# Mutating a nanobody against a Devosia CHRD domain protein

The target was a CHRD domain-containing protein from Devosia sp., possibly just one domain of it.

Target sequence: MTRTLLAATAVLAFSAVPALAETLKFSADLKGASEVPPTNSAGTGKLEATLDTDSKVFTWTVTYEGLSGDAIGAHFHAGAKGAAGDVVVPIPDPLASPINGNAKLTDDQITQLKGGGWYLNIHTAKFPDGEIRGQVMAAAM

The starting design was a 113-residue nanobody (VHH), and modelling could not place it on the target with confidence.

Starting sequence: EVQLVESGGGVVQPGGSLRLSCVASRIPFSTNSLAWYRQTPGNQRDWLATINSKGTTNYADSVKGRFTVSRDNAKNTVYLQMNSLRPEDTALYYCRDLYYDYWGQGTLVTVSS

In silico complex, binder last:
């Protein structure tokens, strides 16, 4: 007499939840007092940017006025407010206002950006380390 | 990693000439804009000249007509030809990559009578 135990094998089906594509908005207000070191610039600037979470494309428009001279460099940097950091996304020529551009971001860059870990600055000949700066922050929906 | 190494500094009499070199490594040099700066002790760095990837140049008024920036993409090198040197040109001279925002360590130029 052999008693056969039937073991029921439960098959766990993993359902994929579809990821929702969204457009995240970011902004920055650029001013000399936010630079490291601070500048006495009369210049001001504004960043408006979006991130498409599906394509990972970050798209920006930067406007500015009142700089001490022509913009000679503009960059997104990794760094907390009040810190200097490395370039994460350089902005190519032309640098005349308005500046329009885009870049595809890595997952690490998206994490930094969403965490408020980026700043934008603009360099001029008078202020080679940066004339105006702003922290890139999520904008209200 | 990116490095910029300046050379060609030295001692020269007023009215003399020097050619500075900046050799870049580990960058796509042919696509980058580069600049020359100088610094005296206790002062901010002064911009002198810029050359973009297409060879277009711009100069500060203080050096226009005396200094010439050029590039050799085959050698990953940017040059600063300095003519009609004056005692006030005495400084530490820096090369800068404008796209990645890297600086060299500088080369000293002394113009003495």
């Amino acid at each position: 007499m052999t008693r056969t135990l039937l073991a029921a094998t439960a098959v766990l089906a993993f359902s994929a939840v579809p990821a929702l594509a969204e457009t995240l908005k970011f902004s920055a207000d650029l001013k000399g007092a936010s630079e490291v070191p601070p500048t006495n610039s009369a210049g001001t600037g504004k960043l408006e940017a979006t991130l498409d979470t599906d394509s990972k494309v970050f798209t920006w428009t930067v406007t500015y006025e009142g700089l001490s001279g022509d913009a000679i460099g503009a960059h997104f940097h990794a760094g907390a407010k009040g810190a200097a950091g490395d370039v994460v996304v350089p902005i190519p020529d032309p640098l005349a206002s308005p500046i329009n551009g885009n870049a595809k971001l890595t997952d690490d860059q998206i994490t930094q950006l969403k965490g408020g870990g980026w700043y934008l600055n603009i360099h001029t000949a008078k202020f080679p380390d940066g004339e105006i700066r702003g922290q890139v922050m999520a904008a209200a929906m | 990693e990116v490095q910029l190494v300046e050379s060609g500094g030295g001692v020269v009499q007023p009215g003399g000439s020097l050619r500075l070199s900046c050799v870049a490594s580990r960058i796509p040099f042919s696509t980058n804009s580069l600049a020359w700066y100088r610094q005296t002790p206790g002062n901010q760095r002064d911009w002198l000249a810029t050359i973009n990837s297409k060879g277009t140049t711009n100069y500060a008024d203080s050096v226009k007509g005396r200094f010439t920036v050029s590039r050799d993409n085959a050698k990953n090198t940017v040059y600063l030809q300095m003519n009609s040197l004056r005692p006030e040109d005495t400084a530490l001279y820096y090369c800068r990559d404008l796209y990645y925002d890297y600086w060299g360590q500088g080369t000293l130029v002394t113009v003495s009578s």

Residues are numbered sequentially along each chain, not by an antibody scheme. Every structure here was computed, and every effect on binding comes from a calculated score rather than an experiment. Each step mutated the current lead, meaning the best design up to that point, and was compared with it.

## Step 1: L98Q and Y99I

The CDR3 pair L98Q and Y99I scored below the starting design and was dropped. One mutation made a hydrophobic side chain polar, and the other removed an aromatic ring. Neither design had a dependable pose, and the two effects could not be separated.

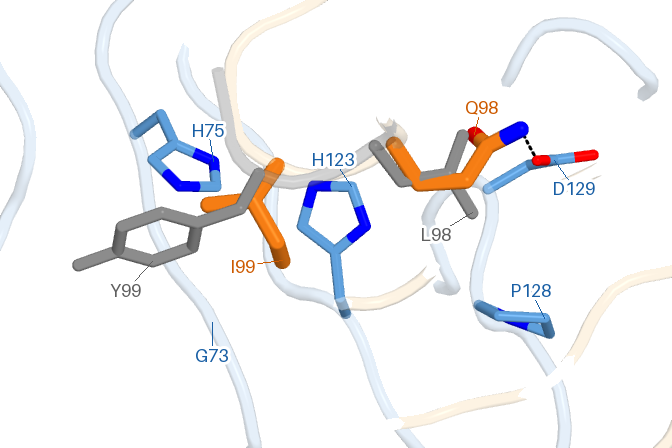
L98Q and Y99I near target H75, H123 and P128, with the old binder laid onto the new pose, old side chains gray, new ones orange and target residues blue. The close-ups each come from a single predicted structure, whose polar contacts are dashed; a bond that most other predictions lack is treated as absent in the text.

## Step 2: L98I

L98I in CDR3 came out about level in the prediction, so leucine stayed. Isoleucine has the same size and hydrophobicity but branches closer to the backbone. The binder's placement remained uncertain.

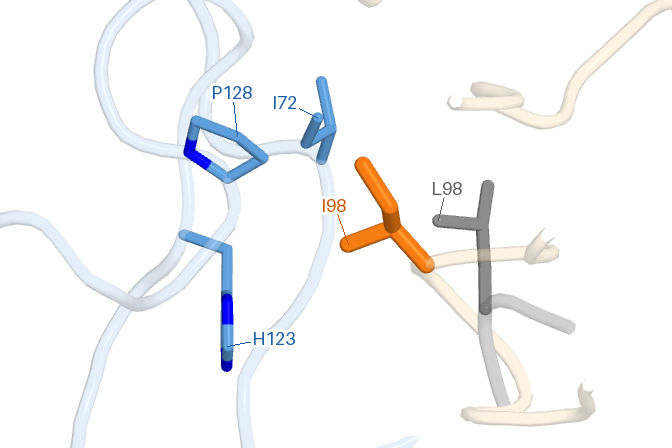
L98I with target I72, H123 and P128.

## Step 3: N52S

N52S in CDR2 was inferior by the score and was set aside. It replaced an amide with a shorter hydroxyl side chain, but no trustworthy contacts were available to explain the drop.

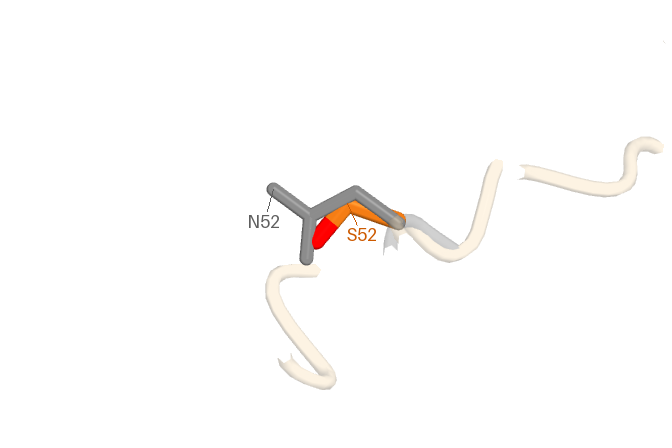
N52S, with the old binder laid onto the new pose and no target residue close enough to draw.

## Step 4: Y99W

With Y99W in CDR3, the design came out behind in the prediction, and tyrosine was retained. The larger aromatic ring left the pose unresolved, so the cause was unclear.

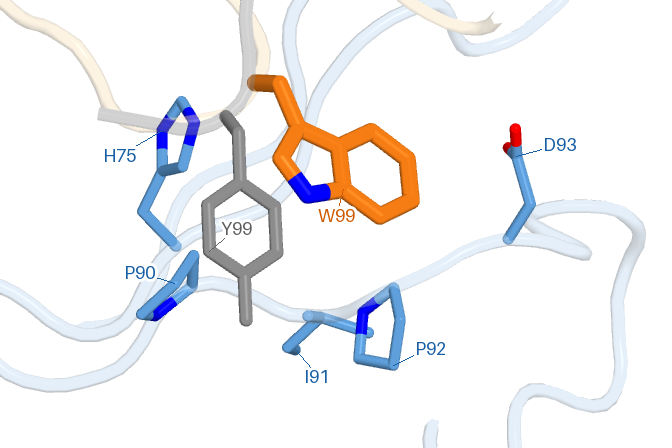
Y99W with target H75, P90, I91 and P92.

## Step 5: D101G

D101G in CDR3 scored below the current lead and was discarded. Glycine removed the negative charge along with the whole side chain and probably loosened the loop. Again, no reliable pose emerged.

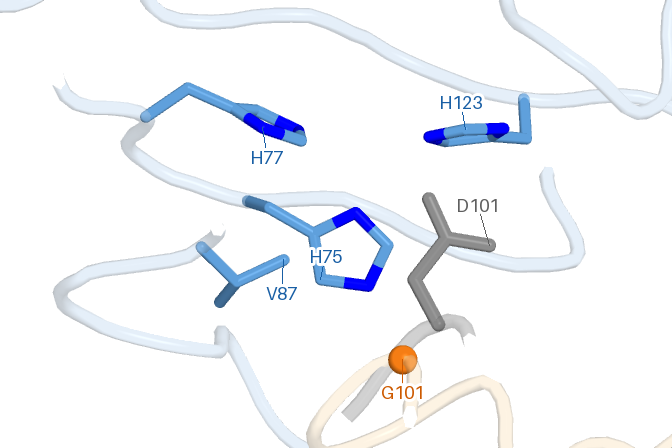
D101G with target H75, H77, V87 and H123.

## Step 6: S33R

S33R in CDR1 was predicted to stabilize the complex and became the current lead. The binder now had a defined pose. Its R33 formed a salt bridge with target D93, hydrogen-bonded to the backbone of target I72 and I91, and lay against target D93 and L95. Arginine's reach and its positively charged tip, rich in hydrogen-bond donors, probably supplied an anchor that serine could not.

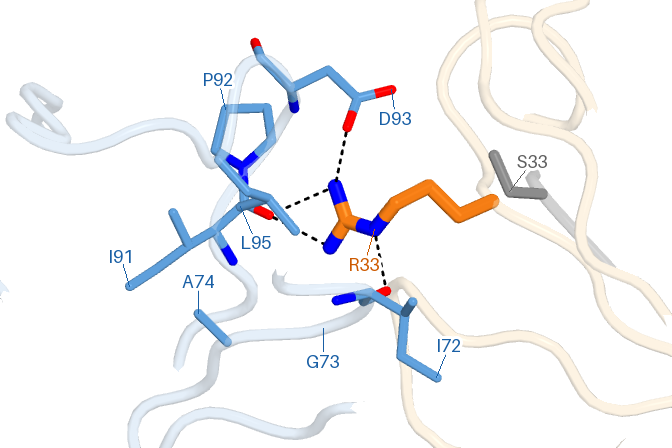
S33R with target I72, I91, D93 and L95.

## Step 7: N58E and D101L

Together, N58E in CDR2 and D101L in CDR3 were superior by the score, and both were carried forward. Binder D101 had rested against target H75 alone, whereas leucine also reached target V87 and H123. Binder N58 had only grazed target D70, and glutamate put a like charge beside it, normally a liability.

Elsewhere, binder R96 gained a salt bridge with target D129 and binder Y100 met target V87, while binder Y99 lost contact with target I91. Broader nonpolar packing by leucine was a plausible source of the gain, but neither mutation was tested alone.

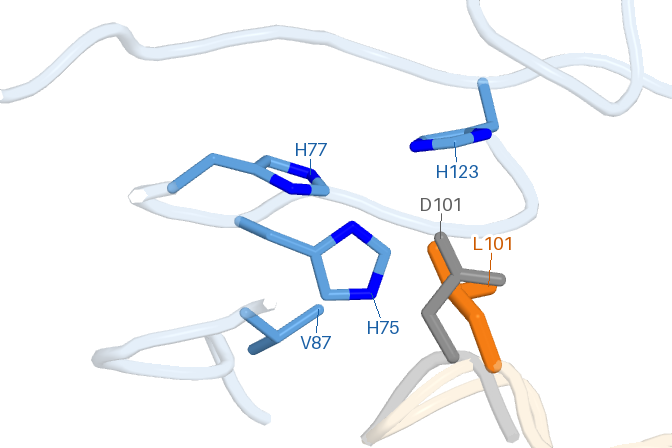
D101L with target H75, H77, V87 and H123.

## Step 8: R33A

R33A in CDR1 was predicted to destabilize the complex and was rejected. Alanine merely brushed target I72 and D93, giving up arginine's salt bridge, hydrogen bonds and packing. Binder T31 and S53 picked up contacts with target D93, but these apparently could not compensate. Binder Y100 also left target V87.

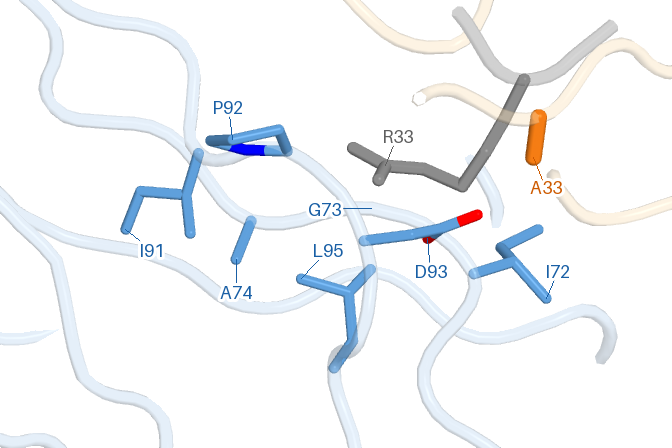
R33A with target I72, I91, D93 and L95.

## Step 9: L98I

Applied to the current lead, L98I in CDR3 scored far below it, so leucine remained. The residue kept its backbone hydrogen bond to target H75 but no longer packed against target I72. Binder R33 took up contact with target I72 and lost its bond to target I91, while binder Y100 lost target V87.

Leucine's shape seemed to matter here. The same mutation may have been neutral in step 2 because that design had no settled fit to disturb.

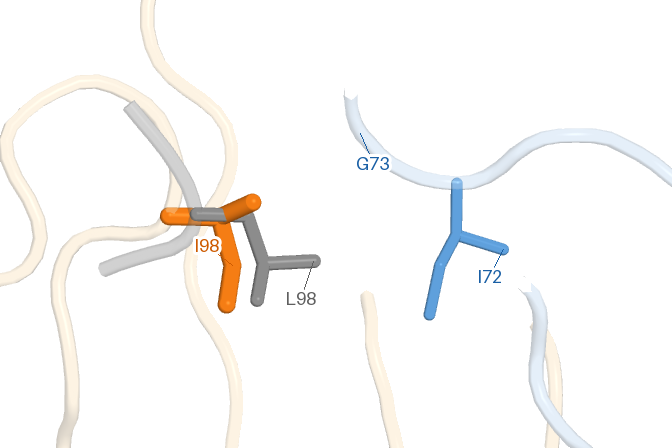
L98I with target I72 and G73.

## Step 10: T56D

T56D in CDR2 came out behind in the prediction and was not kept. Neither threonine nor aspartate touched the target consistently, so contacts did not explain the result. Added negative charge might have been unwelcome near a surface bearing several aspartates.

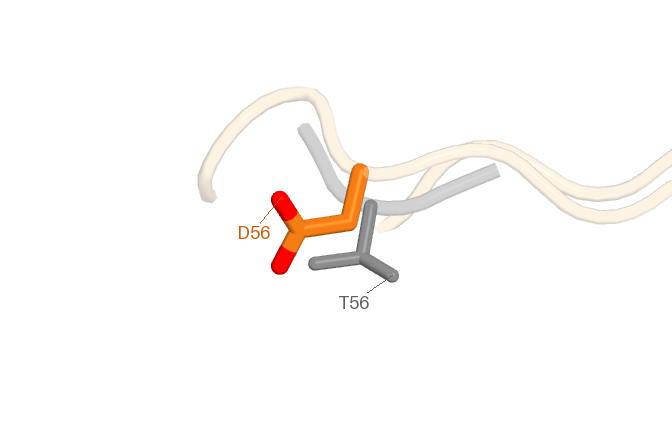
T56D, with no target residue close enough to draw.

## Step 11: N52S and T56D

The CDR2 combination of N52S and T56D was inferior by the score, leaving the current lead in place. Serine, like asparagine, only skimmed target D93, and binder position 56 still made no lasting contact. Binder R33 and Y100 shifted their contacts as in step 9, and binder Y99 regained target I91. These changes offered no clear cause, though each mutation had already scored poorly alone.

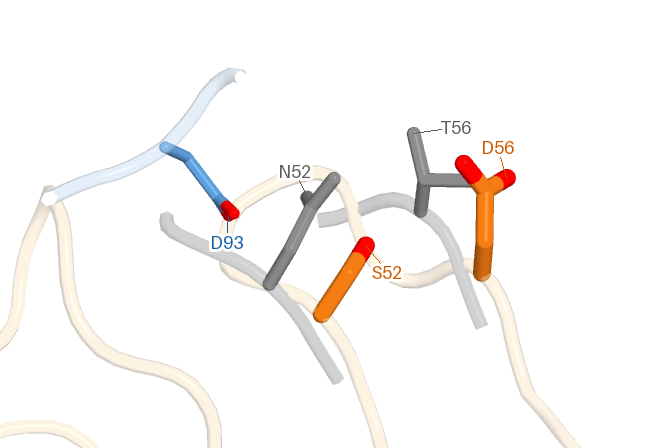
N52S and T56D with target D93.

## Step 12: Y99K

Y99K in CDR3 was predicted to destabilize the complex greatly and was abandoned. Tyrosine had lain against target P90 and P92. Lysine kept target P90 and the backbone hydrogen bond to target H75 but lost target P92, and the shifts at binder R33 and Y100 recurred.

A flat aromatic ring often packs well against prolines, and a flexible, charged chain was probably a poor substitute. Step 4 suggested that not just any ring would do.

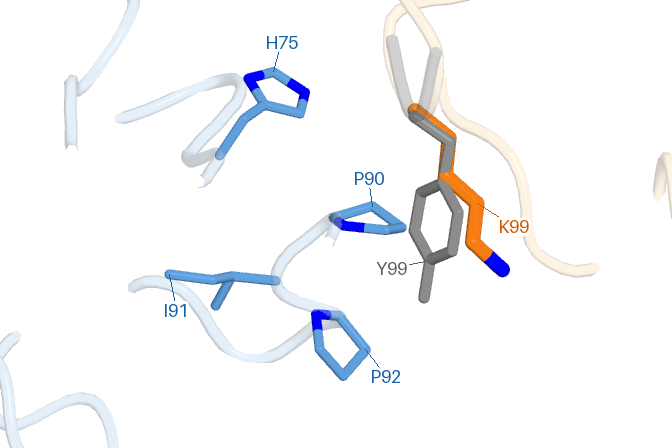
Y99K with target H75, P90, I91 and P92.

## Step 13: R96Y

R96Y in CDR3 scored above the current lead and replaced it. Tyrosine gave up arginine's salt bridge with target D129, kept a hydrogen bond to the backbone of target P128 and added packing against that proline.

In the binder's framework, W103 also met target P128, and Y37 hydrogen-bonded to the backbone of target A125. Binder N52 settled against target D93, while binder Y100 lost target V87 and P90. Closer aromatic packing around target P128 apparently outweighed the lost charge pair.

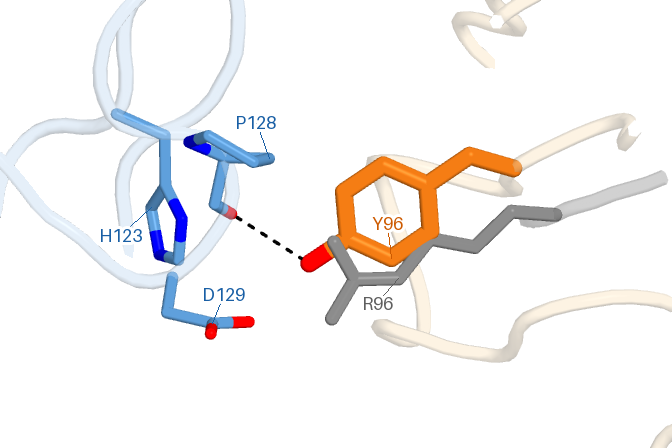
R96Y with target H123, P128 and D129.

## Step 14: R33D and L101F

Pairing R33D in CDR1 with L101F in CDR3 left the design far behind in the prediction, and both were dropped. The binder could no longer be placed reliably. Aspartate put a negative charge where arginine had paired with target D93, and phenylalanine added bulk where leucine had fitted against target H75, V87 and H123. Charge reversal was a likely cause, but the mutations were not tested separately.

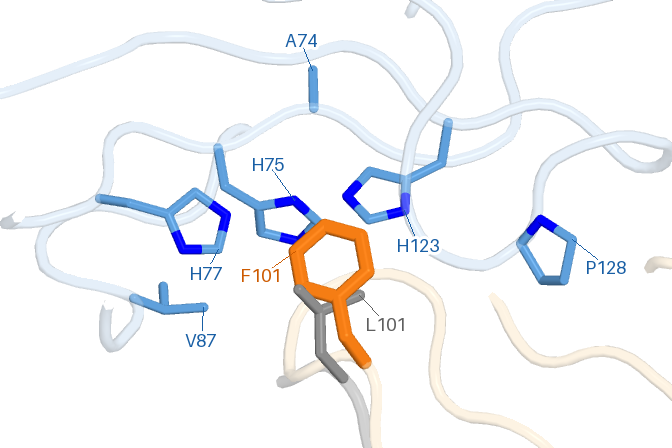
L101F with target H75, V87 and H123, with the variant laid onto the earlier design's pose.

## Step 15: R33A

On this lead, R33A in CDR1 was far inferior by the score, so arginine stayed. It had bridged to target D93, bonded to the backbone of target I72 and packed against target L95. With alanine the pose itself became uncertain, suggesting that the other contacts still depended on this anchor.

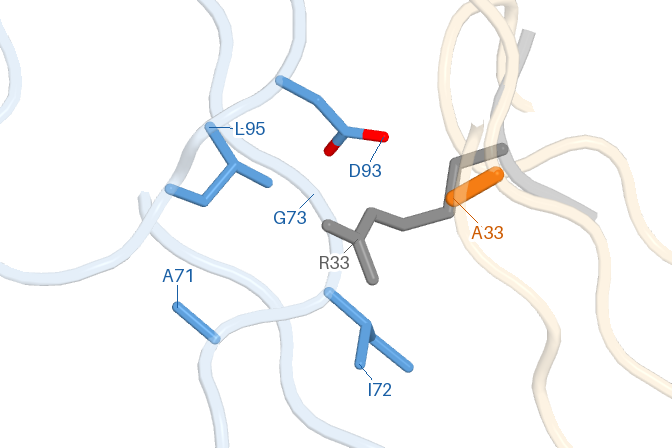
R33A with target I72, D93 and L95.

## The resulting design

The best design came from step 13 and carried S33R, N58E, R96Y and D101L. It scored far above the starting design, with moderate confidence in its predicted interface.

Final sequence: EVQLVESGGGVVQPGGSLRLSCVASRIPFSTNRLAWYRQTPGNQRDWLATINSKGTTEYADSVKGRFTVSRDNAKNTVYLQMNSLRPEDTALYYCYDLYYLYWGQGTLVTVSS

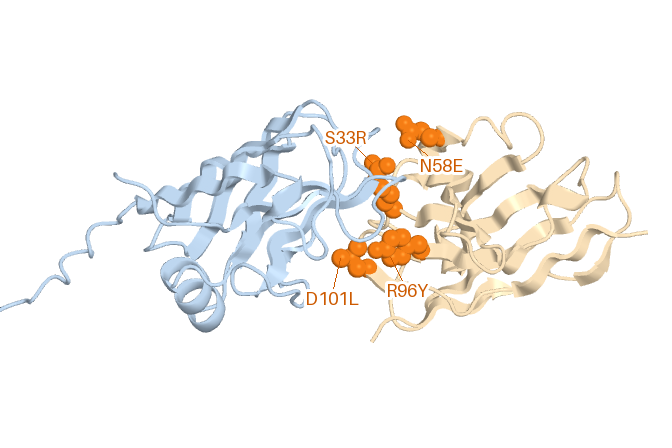
The whole final complex, with the target pale blue, the binder pale orange and side chains that differ from the start as orange spheres.

## What this target wants from a binder

The predictions favor a long, positive side chain at binder position 33, where arginine paired with target D93 and bonded to the backbone of target I72.

In CDR3, they favor leucine at 98 against target I72 and tyrosine at 99 across target P90, I91 and P92, with the backbones of both bonding to target H75. They also favor tyrosine at 96 against target P128, supported by framework Y37 and W103. Leucine at 101 appeared to suit target H75, V87 and H123, although it arrived together with binder E58, whose value beside target D70 remained unproven.

The predictions argue against shrinking binder R33, placing isoleucine at 98 in the docked binder, or putting lysine or tryptophan at 99. Serine at 52, aspartate at 56 and glycine at 101 were also disfavored, for less clear reasons, as was aspartate at 33 combined with phenylalanine at 101.